# A nanobody interface on an Acidobacteriota cupin

The starting design was a 125-residue nanobody (VHH) that sat against a cupin from Acidobacteriota mainly through CDR3, with CDR2 making a smaller patch of contact. All structures here were generated by modelling, and every effect on binding was predicted from them rather than measured.

Target, possibly one domain of the full protein: MKDEQNTNKPEWLESLDAVIAAPEHHKVLLENERVRVLDTRITPGASTPVHTHRWSSVLYILGMSNFVRFDADGNVVFDSRTAQGLPPAGTILWSPPLPAHFVKNVGDGEIRVISVELKD

Starting nanobody: EVQLVESGGGLVQPGGSLRLSCAASGFTIRFNFLAWFRQAPGKEREGVSGIRVGDDSTYYADSVKGRFTISSDNAKNTVYLQMNSLRPEDTAVYYCARTRDYWVSLSAGGYFDYWGKGTLVTVSS

Modelled complex:
């Protein structure tokens, strides 16, 4: 019997994990029982498949471009063009777990981010 | 424990001004995105303004641009909303909220993980 509906946690489908659902965009650089380190790349004009990130992560920005984040139904969650700029290379950010979403690179540069996912 | 405490609400005439404060405890506001939401009776809660503390990027709903200003004070661990040229349609309970997600918009309120109890702003003649 499954009772994930009673735990207040989102169900994390393995088929939607970033590395499984979006393998062309998420390459594993290192993985052990504590962390998974991803090299994330999205070229200009590309959209990722719908995927999740189940763990919180530390992000190291190698390059940013304007992008749009969509939920699984295609609604816009965030459009970077409405922000007052993009974080420069070398910026370190925190990301909470992300439910099902996809990202389209709407700029003319490559999005490249190293993420250290924290397995807890 | 993480807490956000709003203050500064009250009754004001149209055209008047109020300054709301959101005092944070249990975390440092630096590197967080803090935002004001409001909810009028019978309406859905809506995003008003946000600030990413540290790089000072600011965000405003179209309905408040030019009238409201968000700011922060790291030393007091507090975020402020200066509300000028107030209108009756600004009447609402104003809530302070926080997220650590760098890439979230005011329309994605479900991404905010801590909320204050709110402060009432009434704009009436």
């Amino acid at each position: 019997m499954k009772d994930e509906q009673n735990t207040n946690k989102p169900e994390w489908l393995e088929s939607l994990d970033a590395v499984i659902a979006a393998p062309e965009h998420h390459k594993v650089l290192l993985e052990n029982e504590r962390v998974r380190v991803l090299d994330t790349r999205i070229t200009p004009g590309a959209s990722t498949p719908v995927h999740t990130h189940r763990w919180s992560s530390v992000l190291y920005i190698l390059g940013m471009s304007n992008f749009v984040r969509f939920d699984a139904d295609g609604n816009v969650v965030f459009d970077s063009r409405t922000a007052q700029g993009l974080p420069p290379a070398g910026t370190i950010l925190w990301s909470p777990p992300l439910p099902a979403h996809f990202v389209k690179n709407v700029g003319d540069g490559e999005i490249r981010v190293i993420s250290v996912e924290l397995k807890d | 424990e993480v807490q956000l405490v709003e203050s500064g609400g009250g009754l004001v005439q149209p055209g008047g001004s109020l300054r709301l404060s959101c005092a944070a405890s249990g975390f440092t506001i630096r590197f967080n995105f803090l935002a004001w939401f409001r909810q009028a009776p019978g309406k859905e809660r809506e995003g008003v303004s946000g600030i990413r503390v540290g790089d000072d990027s600011t965000y405003y709903a179209d309905s408040v641009k030019g009238r409201f200003t968000i700011s922060s004070d790291n030393a007091k661990n507090t975020v402020y909303l200066q509300m000028n040229s107030l209108r009756p349609e600004d009447t609402a309970v104003y809530y302070c909220a926080r997220t650590r997600d760098y890439w979230v918009s005011l329309s994605a309120g479900g991404y905010f993980d801590y909320w204050g109890k709110g402060t009432l702003v009434t704009v009436s003649s």

Numbering is sequential along each chain and follows no antibody scheme. In CDR3, W103 lay among target L59, I61, M64, F67, F78 and L93, with its backbone hydrogen-bonded to target R69. Binder D101 formed a salt bridge with that arginine and touched target P96. Binder R100 rested on target W94, and binder Y102 on target P87 and L93. Further along the loop, S105, A108 and Y111 gathered around target V77. In CDR2, T58 hydrogen-bonded to target Q84, and Y59 leaned on target A83.

All edits were to the binder. Each mutant was made from, and compared with, the baseline, meaning the best design up to that point.

## The CDR3 loop

The first edit, R100E, reversed the charge of the residue resting on target W94. The mutant scored above the starting design and became the baseline. The glutamate kept the contact with W94 and added one with target P96. A shorter side chain may have fitted this spot better, and an acid may have been more welcome in the neighbourhood of target R69.

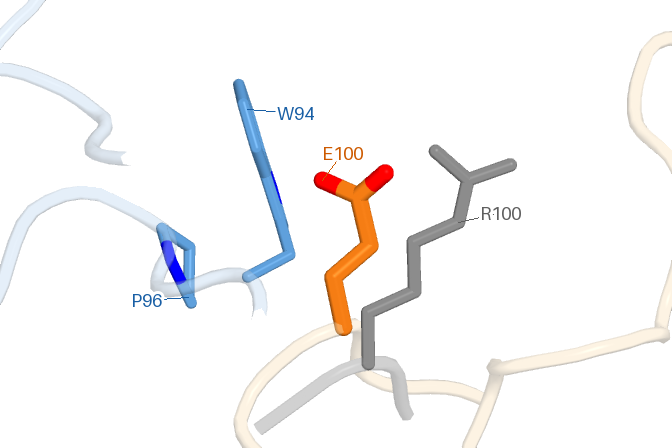
R100E beside target W94 and P96, with the old side chain in gray, the new one in orange and target residues in blue. Each close-up shows one of several predicted models, with close polar atoms joined by dashes; some don't hold up in repeat predictions, and the text doesn't count them.

W103F put a smaller aromatic ring where tryptophan had touched target F67, R69, F78, P87 and L93. It scored about level with the baseline and was not adopted. Phenylalanine kept the backbone hydrogen bond to R69 and most of the packing, trading its packing against R69 for contact with target M64. Either ring seemed able to cover this hydrophobic patch.

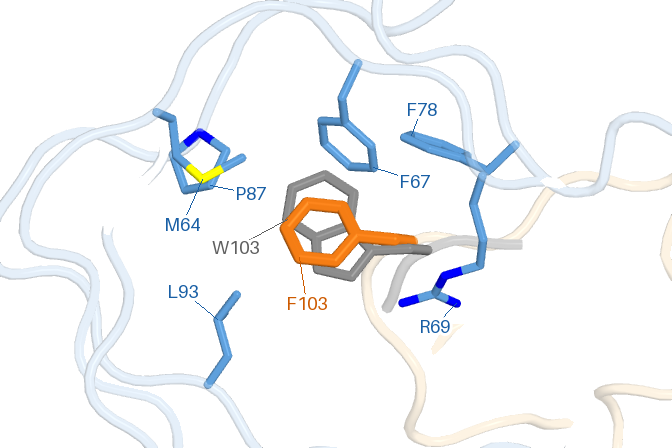
W103F among target M64, F67, R69, F78, P87 and L93.

V104Y enlarged a residue that had only grazed target R69, V77 and F78. This mutant scored far below the baseline. The tyrosine merely brushed F78, and binder Y111 lost its contact with target V77, although binder R52 gained one with target F78 and binder S57 bonded to the backbone of target Q84. The large ring probably fitted poorly and disturbed its neighbours.

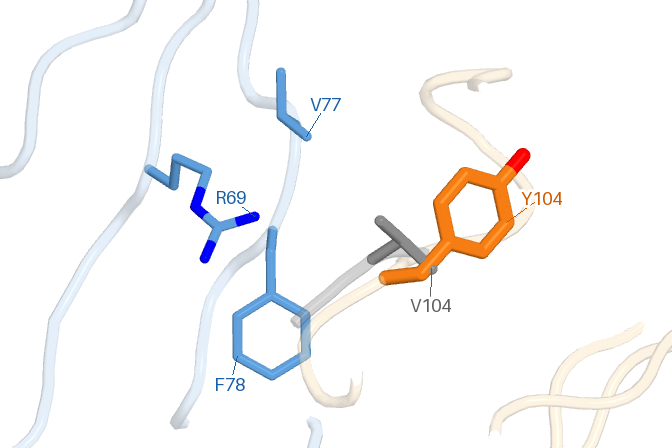
V104Y with target R69, V77 and F78.

## CDR2 and the middle of CDR3

D55L placed a hydrophobic side chain in CDR2, where aspartate had made no lasting contact. The edit was expected to enhance affinity and was carried forward. Leucine settled against target L93, while binder R52 gained packing with target F78 and binder V104 with target V77. Pairing two leucines probably buried nonpolar surface that a charged residue could not cover.

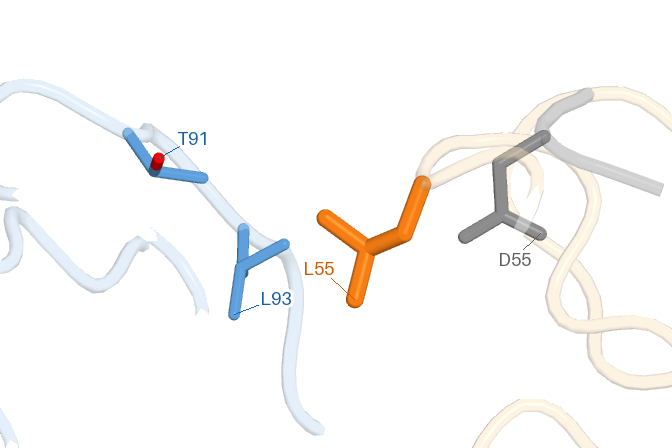
D55L near target T91 and L93.

W103E substituted an acid for the ring lying against target F67, F78, P87 and L93. It was expected to reduce affinity sharply, and the edit was dropped. The mutant could not be placed reliably on the target, so there were no new contacts to read. The likely cost was the loss of aromatic packing, together with the penalty for taking a charge out of water into a nonpolar site.

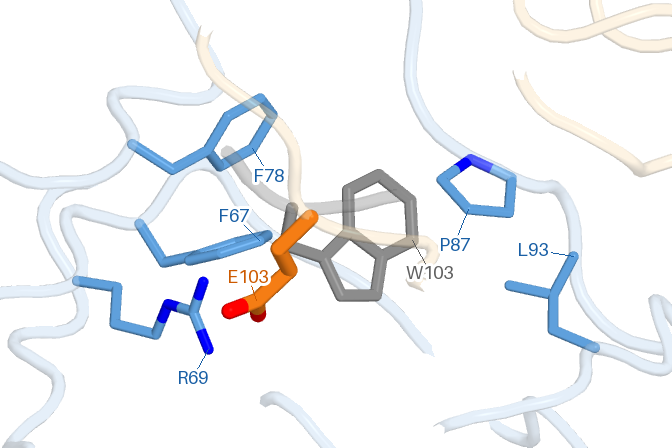
W103E with target F67, R69, F78, P87 and L93.

V104D exchanged the valine now resting on target V77 for a charged residue of similar size. The result scored far below the baseline, again without a trustworthy binding position. Bulk could hardly be the cause here, which suggested that the nonpolar character of valine also mattered.

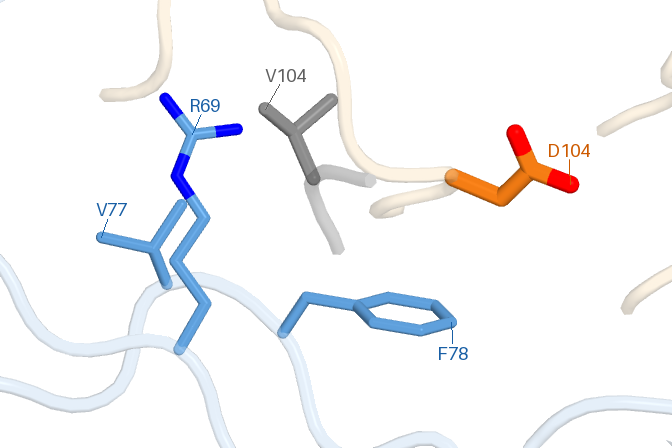
V104D, laid onto the earlier design's pose, with target R69, V77 and F78.

## Around target L93, V77 and R69

Y102W, A108S and G110S came together. Binder Y102 had touched target L93, A108 had just reached target V77, and G110 had no regular partner. The combination scored above the baseline, and all three edits were kept. The nanobody shifted, with W102 staying on target L93 and hydrogen-bonding to the backbone of target W94, while binder W103 came off L93. Neither serine made a persistent contact. The indole, which offers both a broad face and a hydrogen-bond donor, was a plausible contributor, but its effect was not isolated.

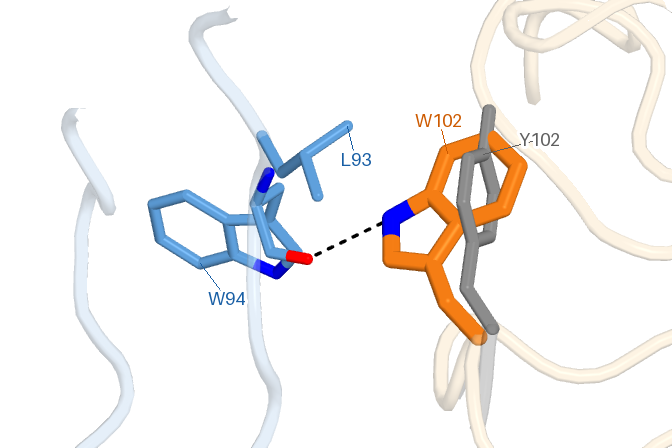
Y102W beside target L93 and W94.

The next mutant combined R30N, L55G and W102F. Binder R30 in CDR1 had no stable contact, whereas L55 and W102 both lay on target L93, and W102 also bonded to target W94. Together the edits were expected to reduce affinity greatly. In the shifted pose, F102 still touched L93 but lacked the hydrogen bond, and neither N30 nor G55 engaged the target. Binder R52 and V104 lost their packing, while W103 and S108 gained some. Stripping side-chain surface from around target L93 may have explained the drop, though no single edit could be blamed.

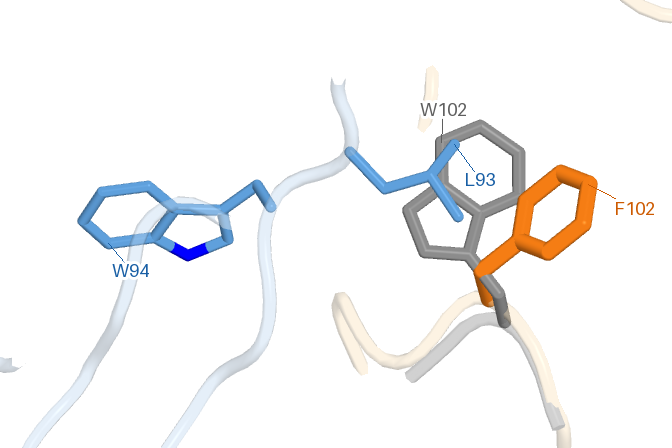
W102F beside target L93 and W94.

V104Q put a longer, neutral, polar side chain in place of the valine on target V77. It scored far below the baseline. Glutamine only skimmed target V77 and F78, and the nanobody moved: L55 slid from target L93 to P87, W103 regained target L93, and W102 lost its bond to target W94. Taken with the tyrosine and aspartate mutants, this pointed to a need for a compact, nonpolar residue at binder position 104.

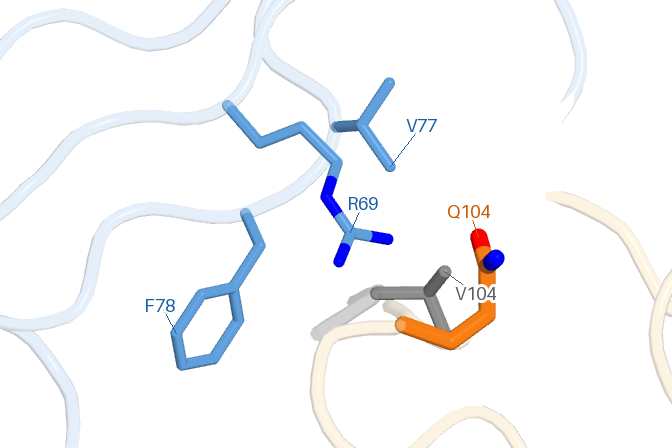
V104Q with target R69, V77 and F78.

L55D, W102Y and G109P restored the starting residues at the two positions touching target L93 and put proline at a glycine with no steady contact. This combination was expected to reduce affinity substantially. The pose changed, and Y102 met target P87 and L93 without bonding to W94. Binder D55 and P109 found no partner, and R52 and V104 lost their packing, although W103 picked up target M64 and R69. The result was consistent with the earlier gains involving positions 55 and 102, but proline might also have constrained the loop unfavourably.

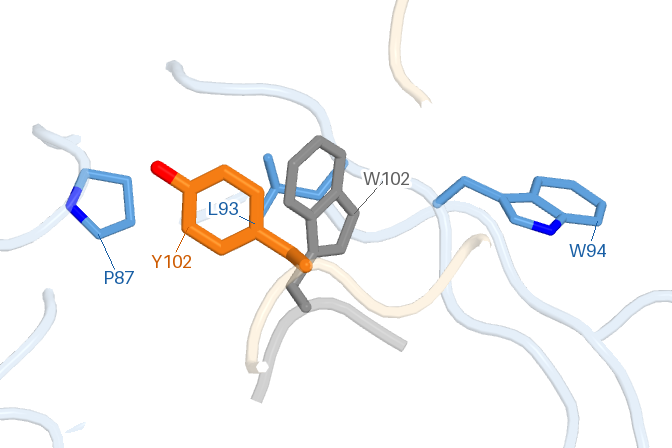
W102Y with target P87, L93 and W94.

D101N removed the charge from the residue that formed a salt bridge with target R69 and touched target P96. The mutant scored below the baseline and was set aside. Asparagine stayed against P96 but made only a hydrogen bond to R69. Binder W103 also lost its backbone bond to that arginine and packed against it instead. Because the amide and the acid are nearly the same shape, the missing charge was the likeliest cause.

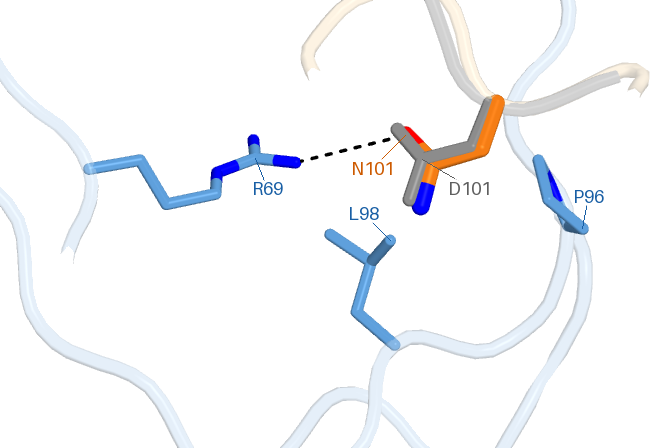
D101N with target R69, P96 and L98.

## The aromatic patch and its flanks

T28D, R52N and W103F changed all three CDRs at once. Binder T28 had no consistent contact, R52 had rested on target F78, and W103 on target F67, F78 and P87. The set was expected to enhance affinity and became the baseline. F103 kept F67, F78 and the backbone bond to target R69, while D28 and N52 made no steady contact. As the pose shifted, binder L55 moved from target L93 to P87, S57 gained target A83, Y59 gained target T82, and W102 lost its bond to target W94. W103F alone had been neutral on an earlier baseline, so the gain may have come from the way the combination reseated CDR2.

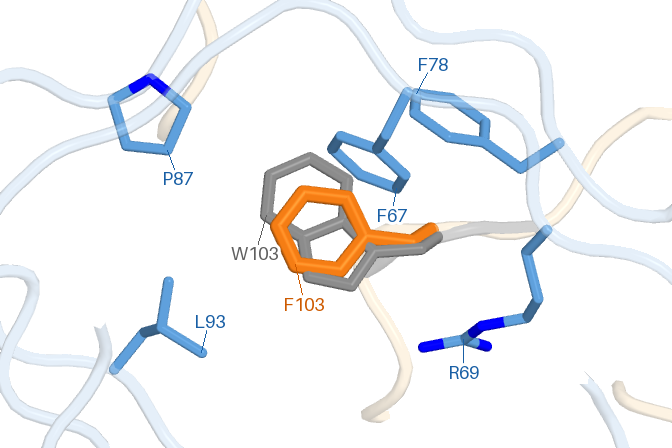
W103F with target F67, R69, F78, P87 and L93.

L55E introduced an acid where leucine now lay on target P87. The mutant scored far below the baseline. Glutamate found no lasting partner, binder S57 lost target A83 and Q84, and binder Y59 lost target T82. A new hydrogen bond from binder S108 to the backbone of target V77 evidently did not compensate. Like the aspartate and glycine versions, this suggested that nonpolar packing at position 55 helped hold CDR2 against the target.

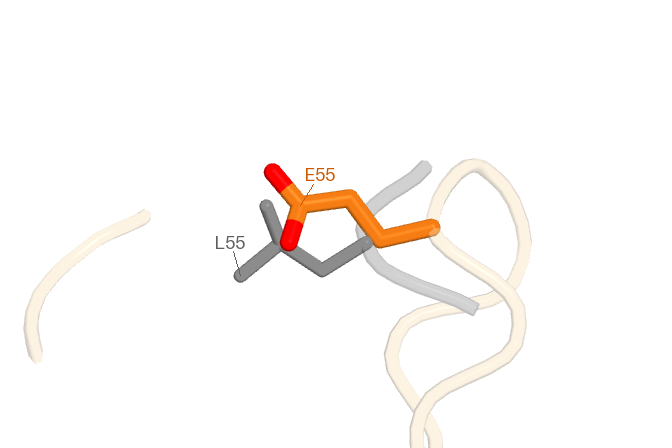
L55E, with the old binder laid onto the new pose and no target residue near enough to draw.

E100V, S110G and Y111N altered both sides of CDR3. Binder E100 had hydrogen-bonded to target W94 and packed against it and P96. Binder Y111 had lain on target V77 and P99, and S110 had no regular contact. These edits were expected to reduce affinity severely, and no dependable pose emerged. Replacing two contacting side chains at once may have left the loop poorly anchored, but their shares could not be separated.

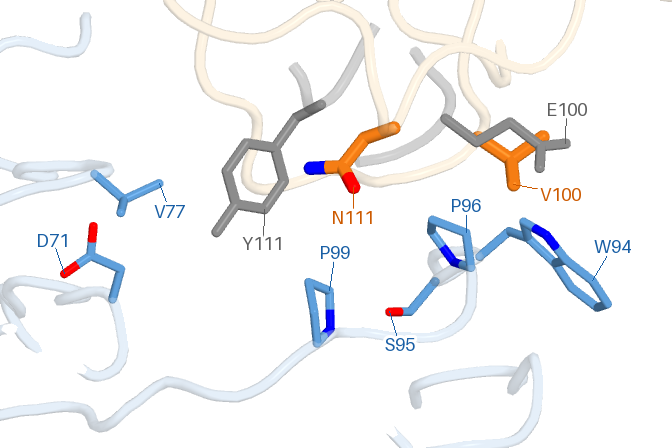
E100V and Y111N with target D71, V77, W94, S95, P96 and P99.

S57K put a long, positive side chain in place of a serine that touched target A83 and hydrogen-bonded to the backbone of target Q84. It scored far below the baseline. Lysine lay against Q84 without the hydrogen bond. Binder Y59 left target T82 and binder V104 left target V77, although F103 gained target P87 and L93. The small serine had probably let CDR2 sit close to this target loop.

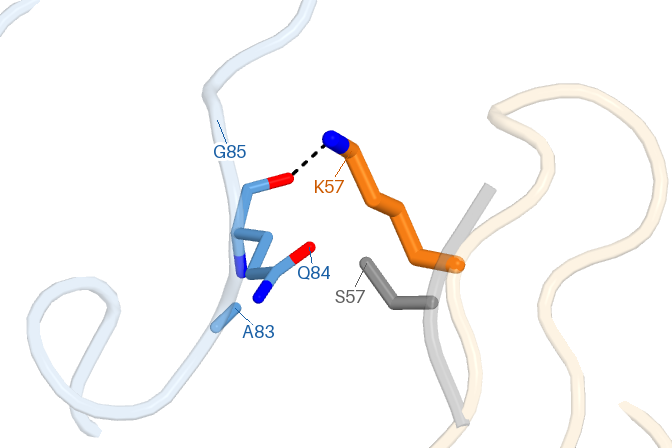
S57K beside target A83, Q84 and G85.

S57Y replaced the same serine, next to target A83 and Q84, with an aromatic ring. The edit was expected to reduce affinity by a wide margin. Tyrosine spread over target Q84, G85 and L86 and bonded to the L86 backbone, while binder T58 gained hydrogen bonds to target Q84 and F103 reached target P87. These new contacts did not explain the result. As with lysine, however, binder Y59 lost target T82 and V104 lost target V77, suggesting that bulk here displaced more valuable packing.

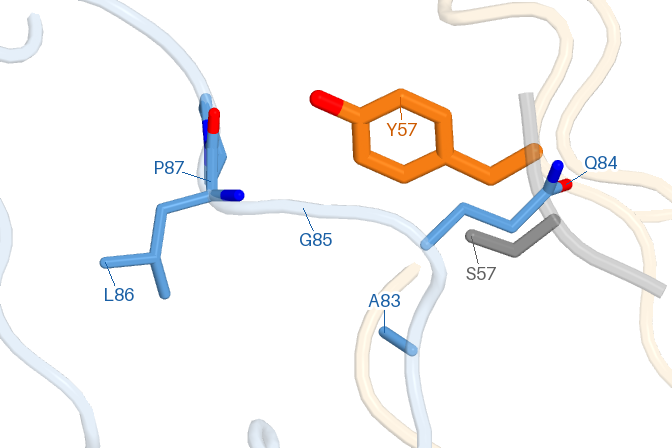
S57Y beside target A83, Q84, G85, L86 and P87.

## The whole interface

The best design overall was the baseline established by T28D, R52N and W103F, which also carried R100E, D55L, Y102W, A108S and G110S. It scored far above the starting design.

Final nanobody: EVQLVESGGGLVQPGGSLRLSCAASGFDIRFNFLAWFRQAPGKEREGVSGINVGLDSTYYADSVKGRFTISSDNAKNTVYLQMNSLRPEDTAVYYCARTEDWFVSLSSGSYFDYWGKGTLVTVSS

Its interface was predicted with confidence. Beyond the contacts already described, binder S105 hydrogen-bonded to the backbone of target V77. The target's N-terminus also took part: binder D113 and framework W115 made backbone hydrogen bonds with target D3 and M1, respectively, and binder Y114 lay against target M1 and K2.

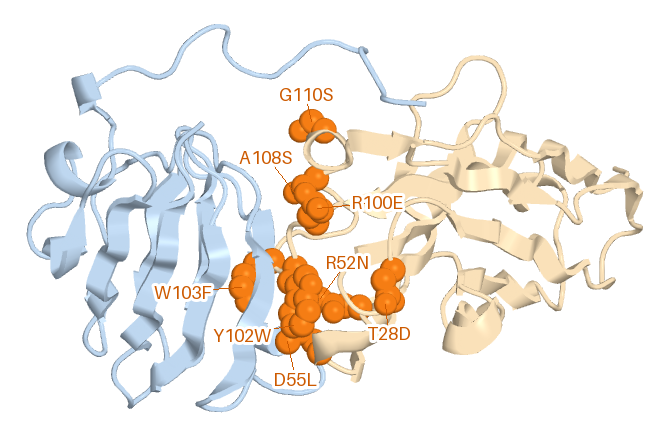
The final complex, with the target in pale blue, the binder in pale orange and side chains that differ from the start as orange spheres.

## What the target wants from a binder

The predictions favored an interface centred on binder positions 100 to 104. Glutamate suited position 100, against target W94 and P96, and aspartate suited 101, paired with target R69. Position 102 was aromatic throughout and lay on target L93, with tryptophan preferred, though only in combined edits. Position 103 took either tryptophan or phenylalanine against target F67 and F78, and 104 did best with the compact, nonpolar valine against target V77. In CDR2, the predictions favored leucine at 55, reaching target L93 or P87, and a small, hydrogen-bonding serine at 57.

They argued against an acid at binder position 55 or 103, loss of the charge at 101, bulky or polar residues at 104, and large side chains at 57, even one that made additional contacts.